The target is an HPr family phosphocarrier protein from Actinomycetes. Its site is a mostly helical surface, where nonpolar side chains lie alongside arginines and a histidine and serine in neighbouring loops.

Target sequence: MSASSELPVVLPVDLHARPAAALVRVVAGFSSTVEISQNGKQANARSVLAVIGLGARAGSTVVVRATGDDAEAALNAVASTLENTE

The starting design is a 93-residue minibinder: DELDEIFRALEKLVAKIPNKEERELLLKTLKQIKEEAESPREMEDILNLLRKDIFKNGPPKLFGDDDEKFKEFRDELVKIMKKFEKKIEKLLQ

Co-folded model of the target and the binder:
């Protein structure tokens, strides 16, 4: 059974095209499945359109969940990317 | 200008998508890319990620079971992106 980890992240900016693209690029470096969720919506973090479609706003919290062999590393990288996005 | 023409062509293509929610999301995304990207290279990079996503997940979300319209959309998108690539090459010379 693969490890699964999750972490809440407060967004510094709206999750628009630029931060979504940065996220998708980071996730591409990992083998784990990464999902971002907010308000009952979920987005596969390998899909730039799904991530933008969350409509997540600056100041709000998303939950990042990673499952797989490198889940903890993927989770930390994704959270760092989201927290440092302009 | 020439990049404005490319984005207008992309917007016209996206406007043909029958699914209202996906059409509106893509139009908004194109506007974000045009307004927020820091360079033509970044615009192209983000657009290519979007294109890959569309090709991977496209027919059910965008066109339902209408494979013919999806193929037309896909072919036109590739054509527009090739024009964009050529214009970027000229800008970098």
């Amino acid at each position: 059974m693969s490890a699964s980890s999750e972490l809440p992240v407060v967004l510094p900016v709206d999750l628009h095209a630029r931060p979504a693209a940065a996220l998708v690029r980071v996730v591409a470096g990992f083998s784990s499945t990464v999902e971002i969720s907010q308000n009952g919506k979920q987005a596969n973090a390998r899909s730039v359109l799904a991530v933008i479609g969350l409509g997540a706003r600056a100041g709000s919290t998303v939950v990042v969940r990673a499952t797989g062999d490198d889940a903890e590393a993927a989770l930390n990288a994704v959270a760092s990317t989201l927290e440092n996005t302009e | 200008d020439e990049l404005d023409e490319i984005f207008r062509a992309l917007e016209k293509l996206v406007a043909k998508i029958p699914n209202k929610e996906e059409r509106e999301l893509l139009l908004k995304t194109l506007k974000q890319i045009k307004e927020e990207a820091e360079s033509p290279r970044e615009m192209e990079d983000i657009l290519n990620l979007l294109r890959k996503d569309i090709f991977k997940n496209g027919p059910p979300k965008l066109f339902g079971d209408d494979d013919e319209k999806f193929k037309e959309f896909r072919d036109e998108l590739v054509k527009i992106m090739k024009k964009f690539e050529k214009k970027i090459e000229k800008l970098l010379q």

All structures and binding effects here are computed, and only experiments could confirm them.

Problem: The starting design is our first parent. What happens with T29W/D53M, in the binder's second and third helices?

Solution: Predicted binding is much weaker, and the variant cannot be placed reliably. In the parent, T29 touches target I52, while D53 hydrogen-bonds to target S47 and the backbone of V48 and L49. Methionine cannot replace those bonds and tryptophan may crowd the surface, so either could be responsible.

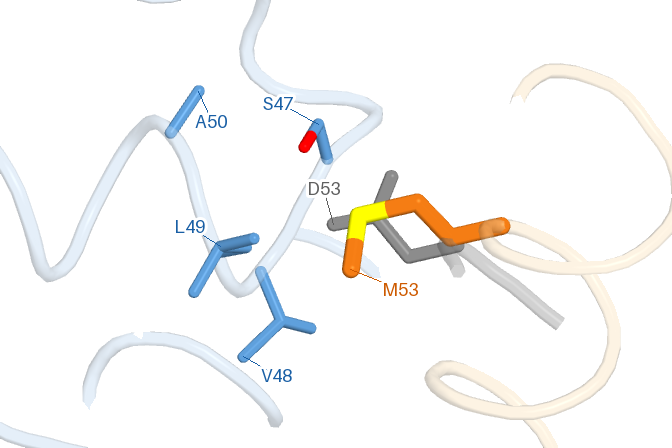
D53M beside target S47, V48, L49 and A50, with the old side chain gray, the new one orange and target residues blue. In every panel, a dashed line is a polar contact in that particular model; the text counts only contacts that most of the models share.

Problem: How does A37S/E42L, in a binder loop and the third helix, fare?

Solution: The predicted effect is negative. L42 still touches target R18 but cannot form glutamate's salt bridge, a plausible cost. S37 makes no lasting contact, and binder E36 and E38 stop resting against that arginine.

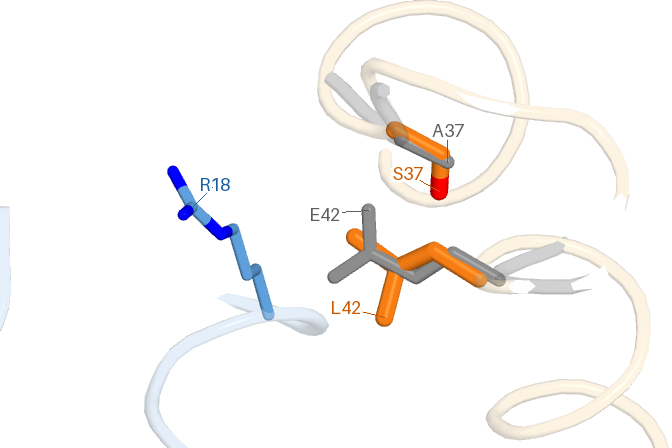
E42L and A37S with target R18.

Problem: Does L49I, a change of branching in the binder's third helix, matter?

Solution: Predicted binding is stronger, and this variant becomes the parent. Isoleucine keeps leucine's contacts with target A21 and R25 and adds V24 and V48, while binder D53 also settles against target V48. The new shape probably fits this nonpolar patch more closely.

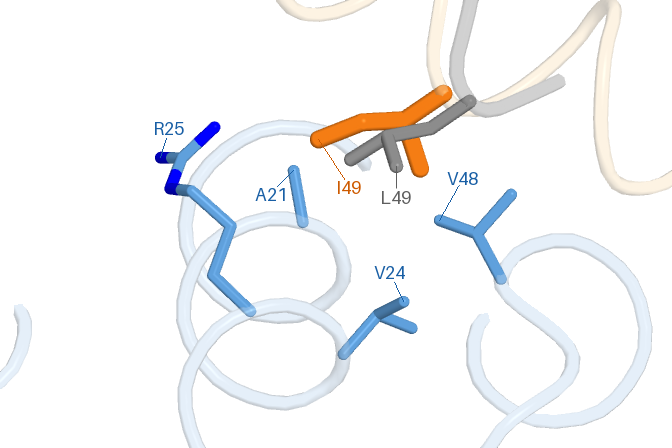
Binder L49I with target A21, V24, R25 and V48.

Problem: What about A37L/N57F, which puts larger nonpolar groups in the loop and third helix?

Solution: Predicted binding weakens. Both positions formerly just grazed the target; now L37 lies against target R18, and F57 against R46 and S47. However, binder E36 and E38 lose their packing with R18, and E38 its salt bridge. Added contacts need not repay what they displace.

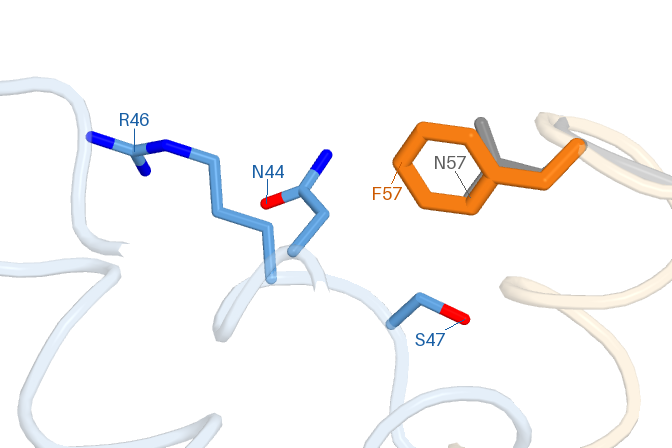
N57F near target N44, R46 and S47.

Problem: Suppose L50V/D53G shrinks side chains on the third helix. What follows?

Solution: The predicted effect is negative. V50 still meets target V48 and L49, but glycine gives up all of aspartate's hydrogen bonds around target S47. That loss seems the likelier cause.

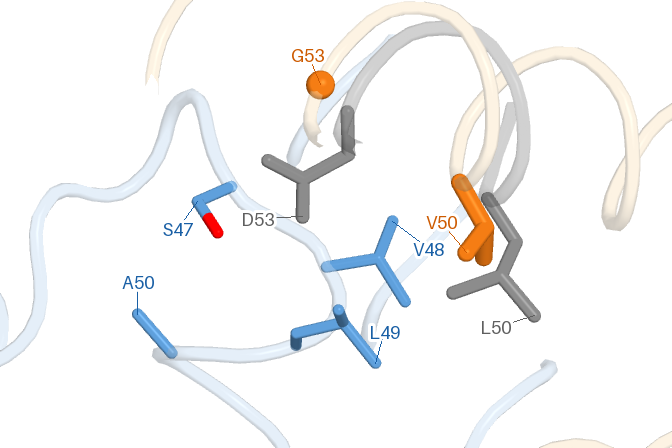
D53G and L50V with target S47, V48, L49 and A50.

Problem: What comes of A37G/D53N, which trims the loop and turns the aspartate into an amide?

Solution: Predicted binding is far weaker. N53 bonds to the backbone of target R46 and V48, losing the bonds to S47 and L49. G37 no longer grazes target R18, and binder I46 and I49 lose target A21 and V24, respectively. Asparagine swaps an acceptor for a donor and drops the charge, which may shift the helix.

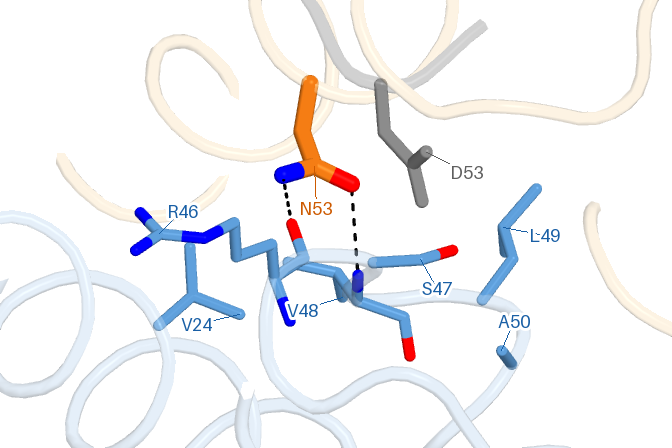
D53N with target V24, R46, S47, V48, L49 and A50.

Problem: How does E38Y/L50R, in the loop and third helix, compare with the parent?

Solution: The predicted effect is strongly negative, with no dependable bound arrangement. The parent's E38 pairs with target R18, and its L50 covers target V48 and L49. Burying arginine's charge there is probably costly, though tyrosine's share is unknown.

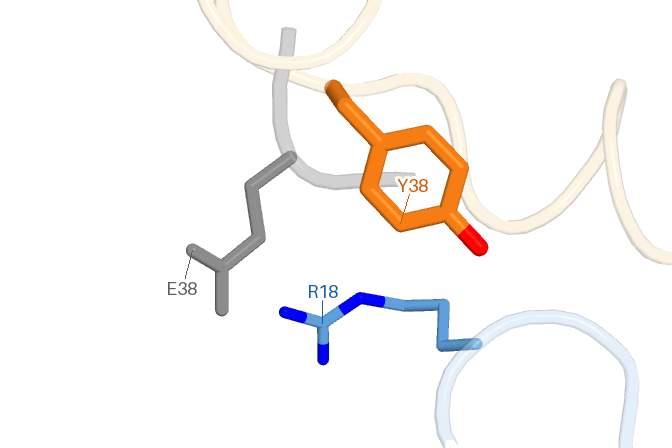
E38Y near target R18, with the variant laid onto the parent's pose.

Problem: What does L26R do on the second helix?

Solution: Predicted binding is about the same, so the parent stays. Arginine touches target L49 as leucine does, perhaps using its hydrocarbon stem while its charge stays in water.

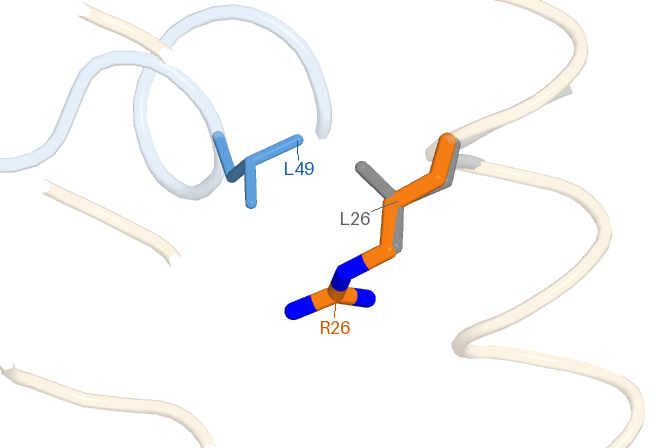
L26R beside target L49.

Problem: And L26V/E38K, which shortens that leucine and reverses a loop charge?

Solution: The predicted effect is positive, and both mutations join L49I in the parent. V26 retains contact with target L49, which binder D53 now also leans on. K38 still lies along target R18, but a salt bridge gives way to neighbouring like charges. These contacts do not explain the gain, and neither mutation can be credited alone.

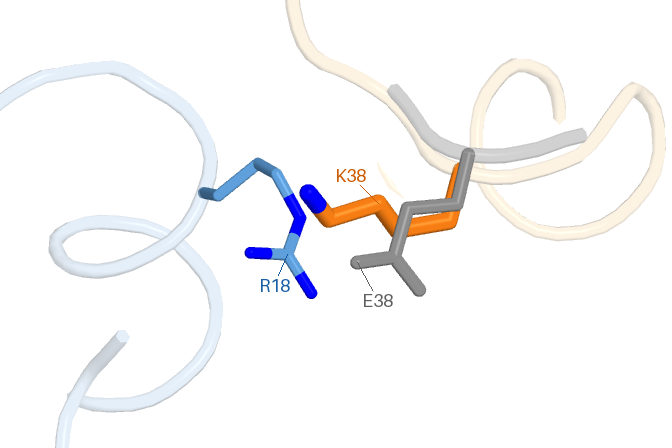
E38K beside target R18.

Problem: What do you expect from E11N, on the first helix?

Solution: The predicted effect is neutral, and the mutation is not kept. Neither side chain makes lasting contact with the target.

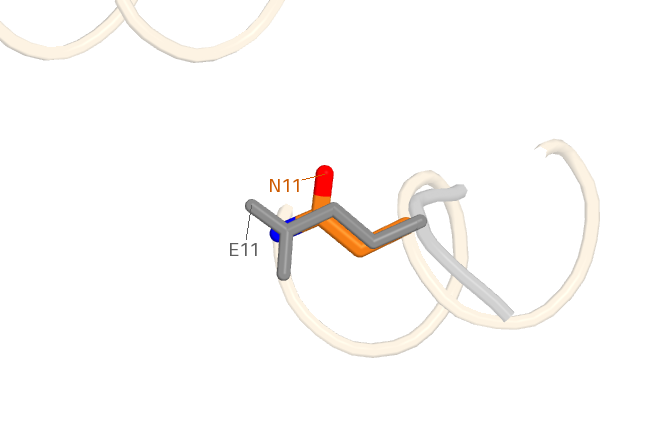
E11N, with no target residue close enough to draw.

Problem: What does the loop mutation A37G do alone?

Solution: Predicted binding hardly changes, and the parent stands. Glycine, like alanine, only brushes target R18, though binder E36 loses its packing there. This suggests D53N drives the loss in A37G/D53N, with the caution that the parents differ.

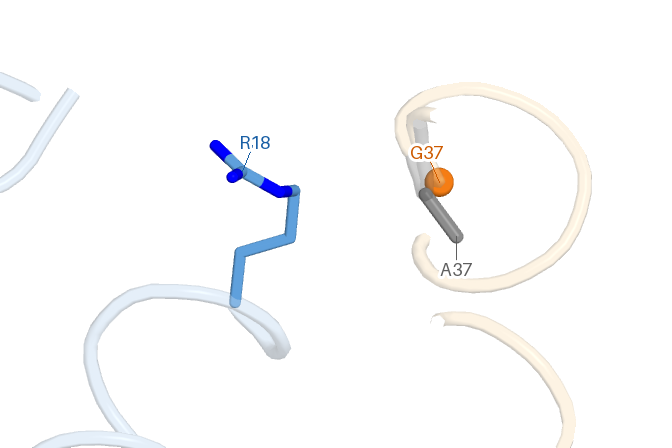
A37G near target R18.

Problem: Does removing a second-helix charge with E22Q make a difference?

Solution: Predicted binding stays level, so E22 remains. Neither glutamate nor glutamine engages the target steadily from here.

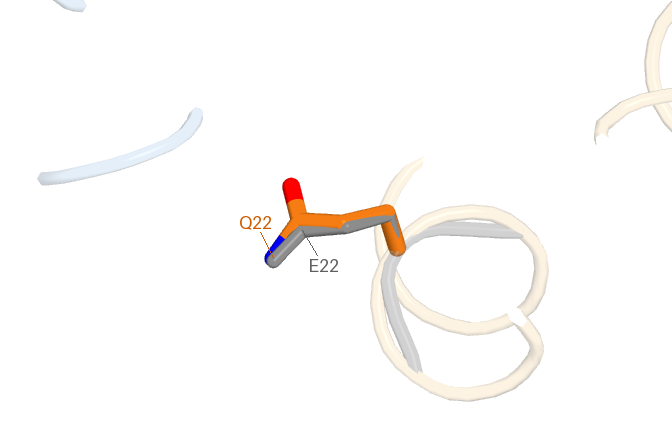
E22Q, with no target residue within drawing range.

Problem: What if E36G/E42T replaces the glutamates flanking the loop?

Solution: Predicted binding is much weaker, and no trustworthy complex emerges. In the parent, E36 hydrogen-bonds to target H16 and touches R18, while E42 forms a salt bridge with R18. Glycine and threonine lack the reach and charge, so this end probably loses its anchoring.

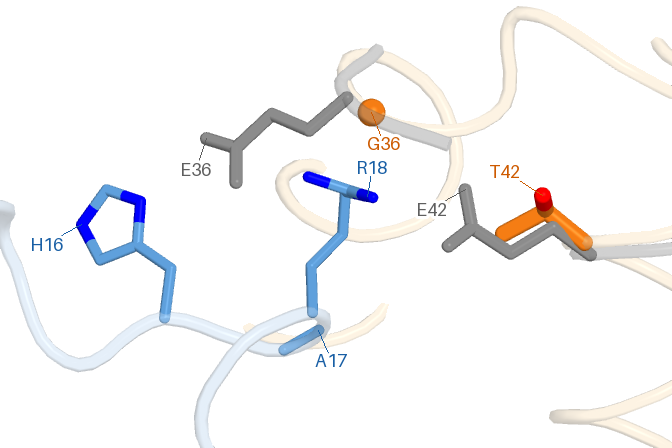
E36G and E42T with target H16, A17 and R18, the variant laid onto the parent's pose.

Problem: How does L25N/D53W, spanning the second and third helices, turn out?

Solution: The predicted effect is large and negative. L25 covers target L49, I52 and G53, whereas N25 merely skims L49. W53 still bonds to target S47 but loses the backbone bonds, and binder L50 loses target V48. Both nonpolar cover and polar fit appear to suffer.

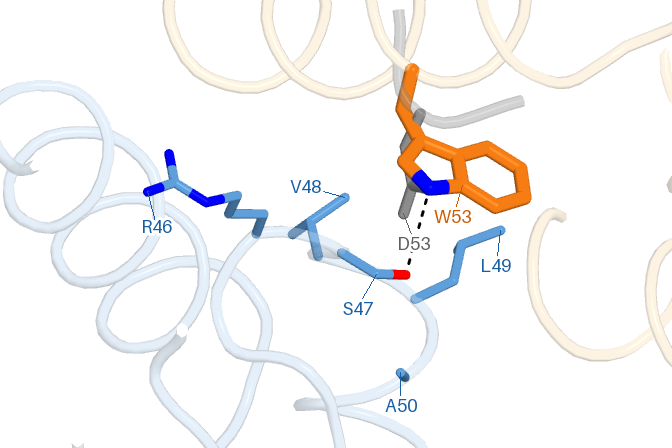
D53W with target R46, S47, V48, L49 and A50.

Problem: What results from exchanging interface leucines on those helices with L25M/L50Y?

Solution: Predicted binding is far weaker. Y50 keeps target V48 and L49, reaches I52 and bonds to the backbone of A17. Yet M25 scarcely meets the target, and binder V26 and T29 lose target L49 and I52, respectively. Despite new polar contacts elsewhere, the bulky ring may pry part of the second helix away.

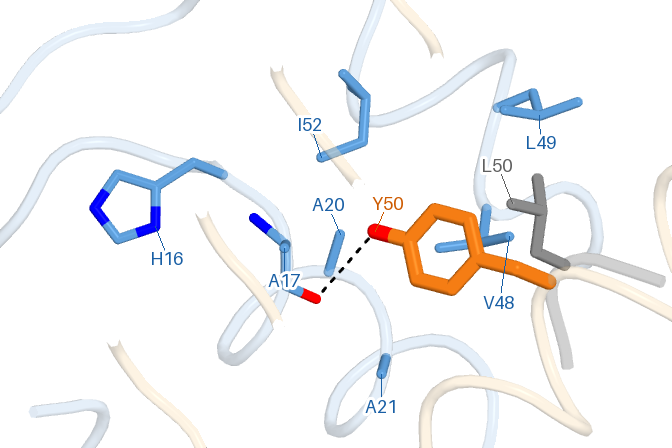
L50Y among target H16, A17, A20, A21, V48, L49 and I52.

Problem: Where does P59E, in the third helix, leave us?

Solution: Predicted binding is essentially unchanged, and the parent is retained. Neither proline nor glutamate holds a contact with the target.

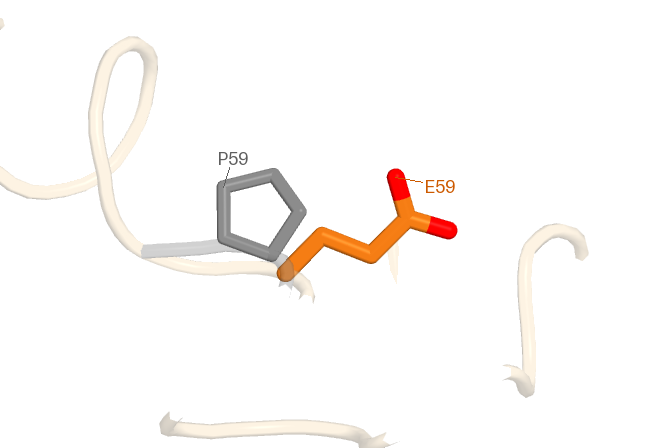
P59E, with no target residue near enough to show.

The best design overall is L26V/E38K/L49I, with a confidently modelled interface and stronger predicted binding than the start: DELDEIFRALEKLVAKIPNKEERELVLKTLKQIKEEAKSPREMEDILNILRKDIFKNGPPKLFGDDDEKFKEFRDELVKIMKKFEKKIEKLLQ

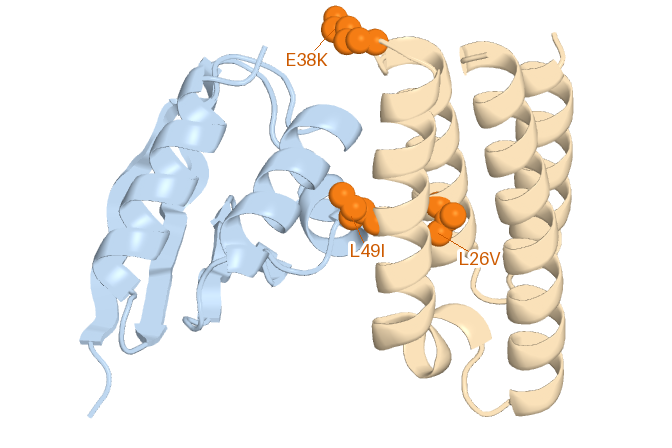
The final complex, with the target pale blue, the binder pale orange and side chains that differ from the start as orange spheres.

What, then, does this target want? The predictions favor moderately sized aliphatic side chains over its nonpolar surface: binder I49 against target A21, V24 and V48, binder L50 against target V48 and L49, and binder L25 against target L49, I52 and G53. They also favor polar anchors, with binder D53 bonding to target S47 and the adjoining backbone, and binder E36 and E42 facing target H16 and R18.

Binder position 26 is more tolerant, and position 38 accepts lysine, at least alongside V26. The substitutions tried away from the interface change little. Although the evidence comes from paired mutations, the predictions argue against replacing binder D53, removing the acids at 36 and 42, giving up leucine at 25, or putting a charge or a bulky ring at 50.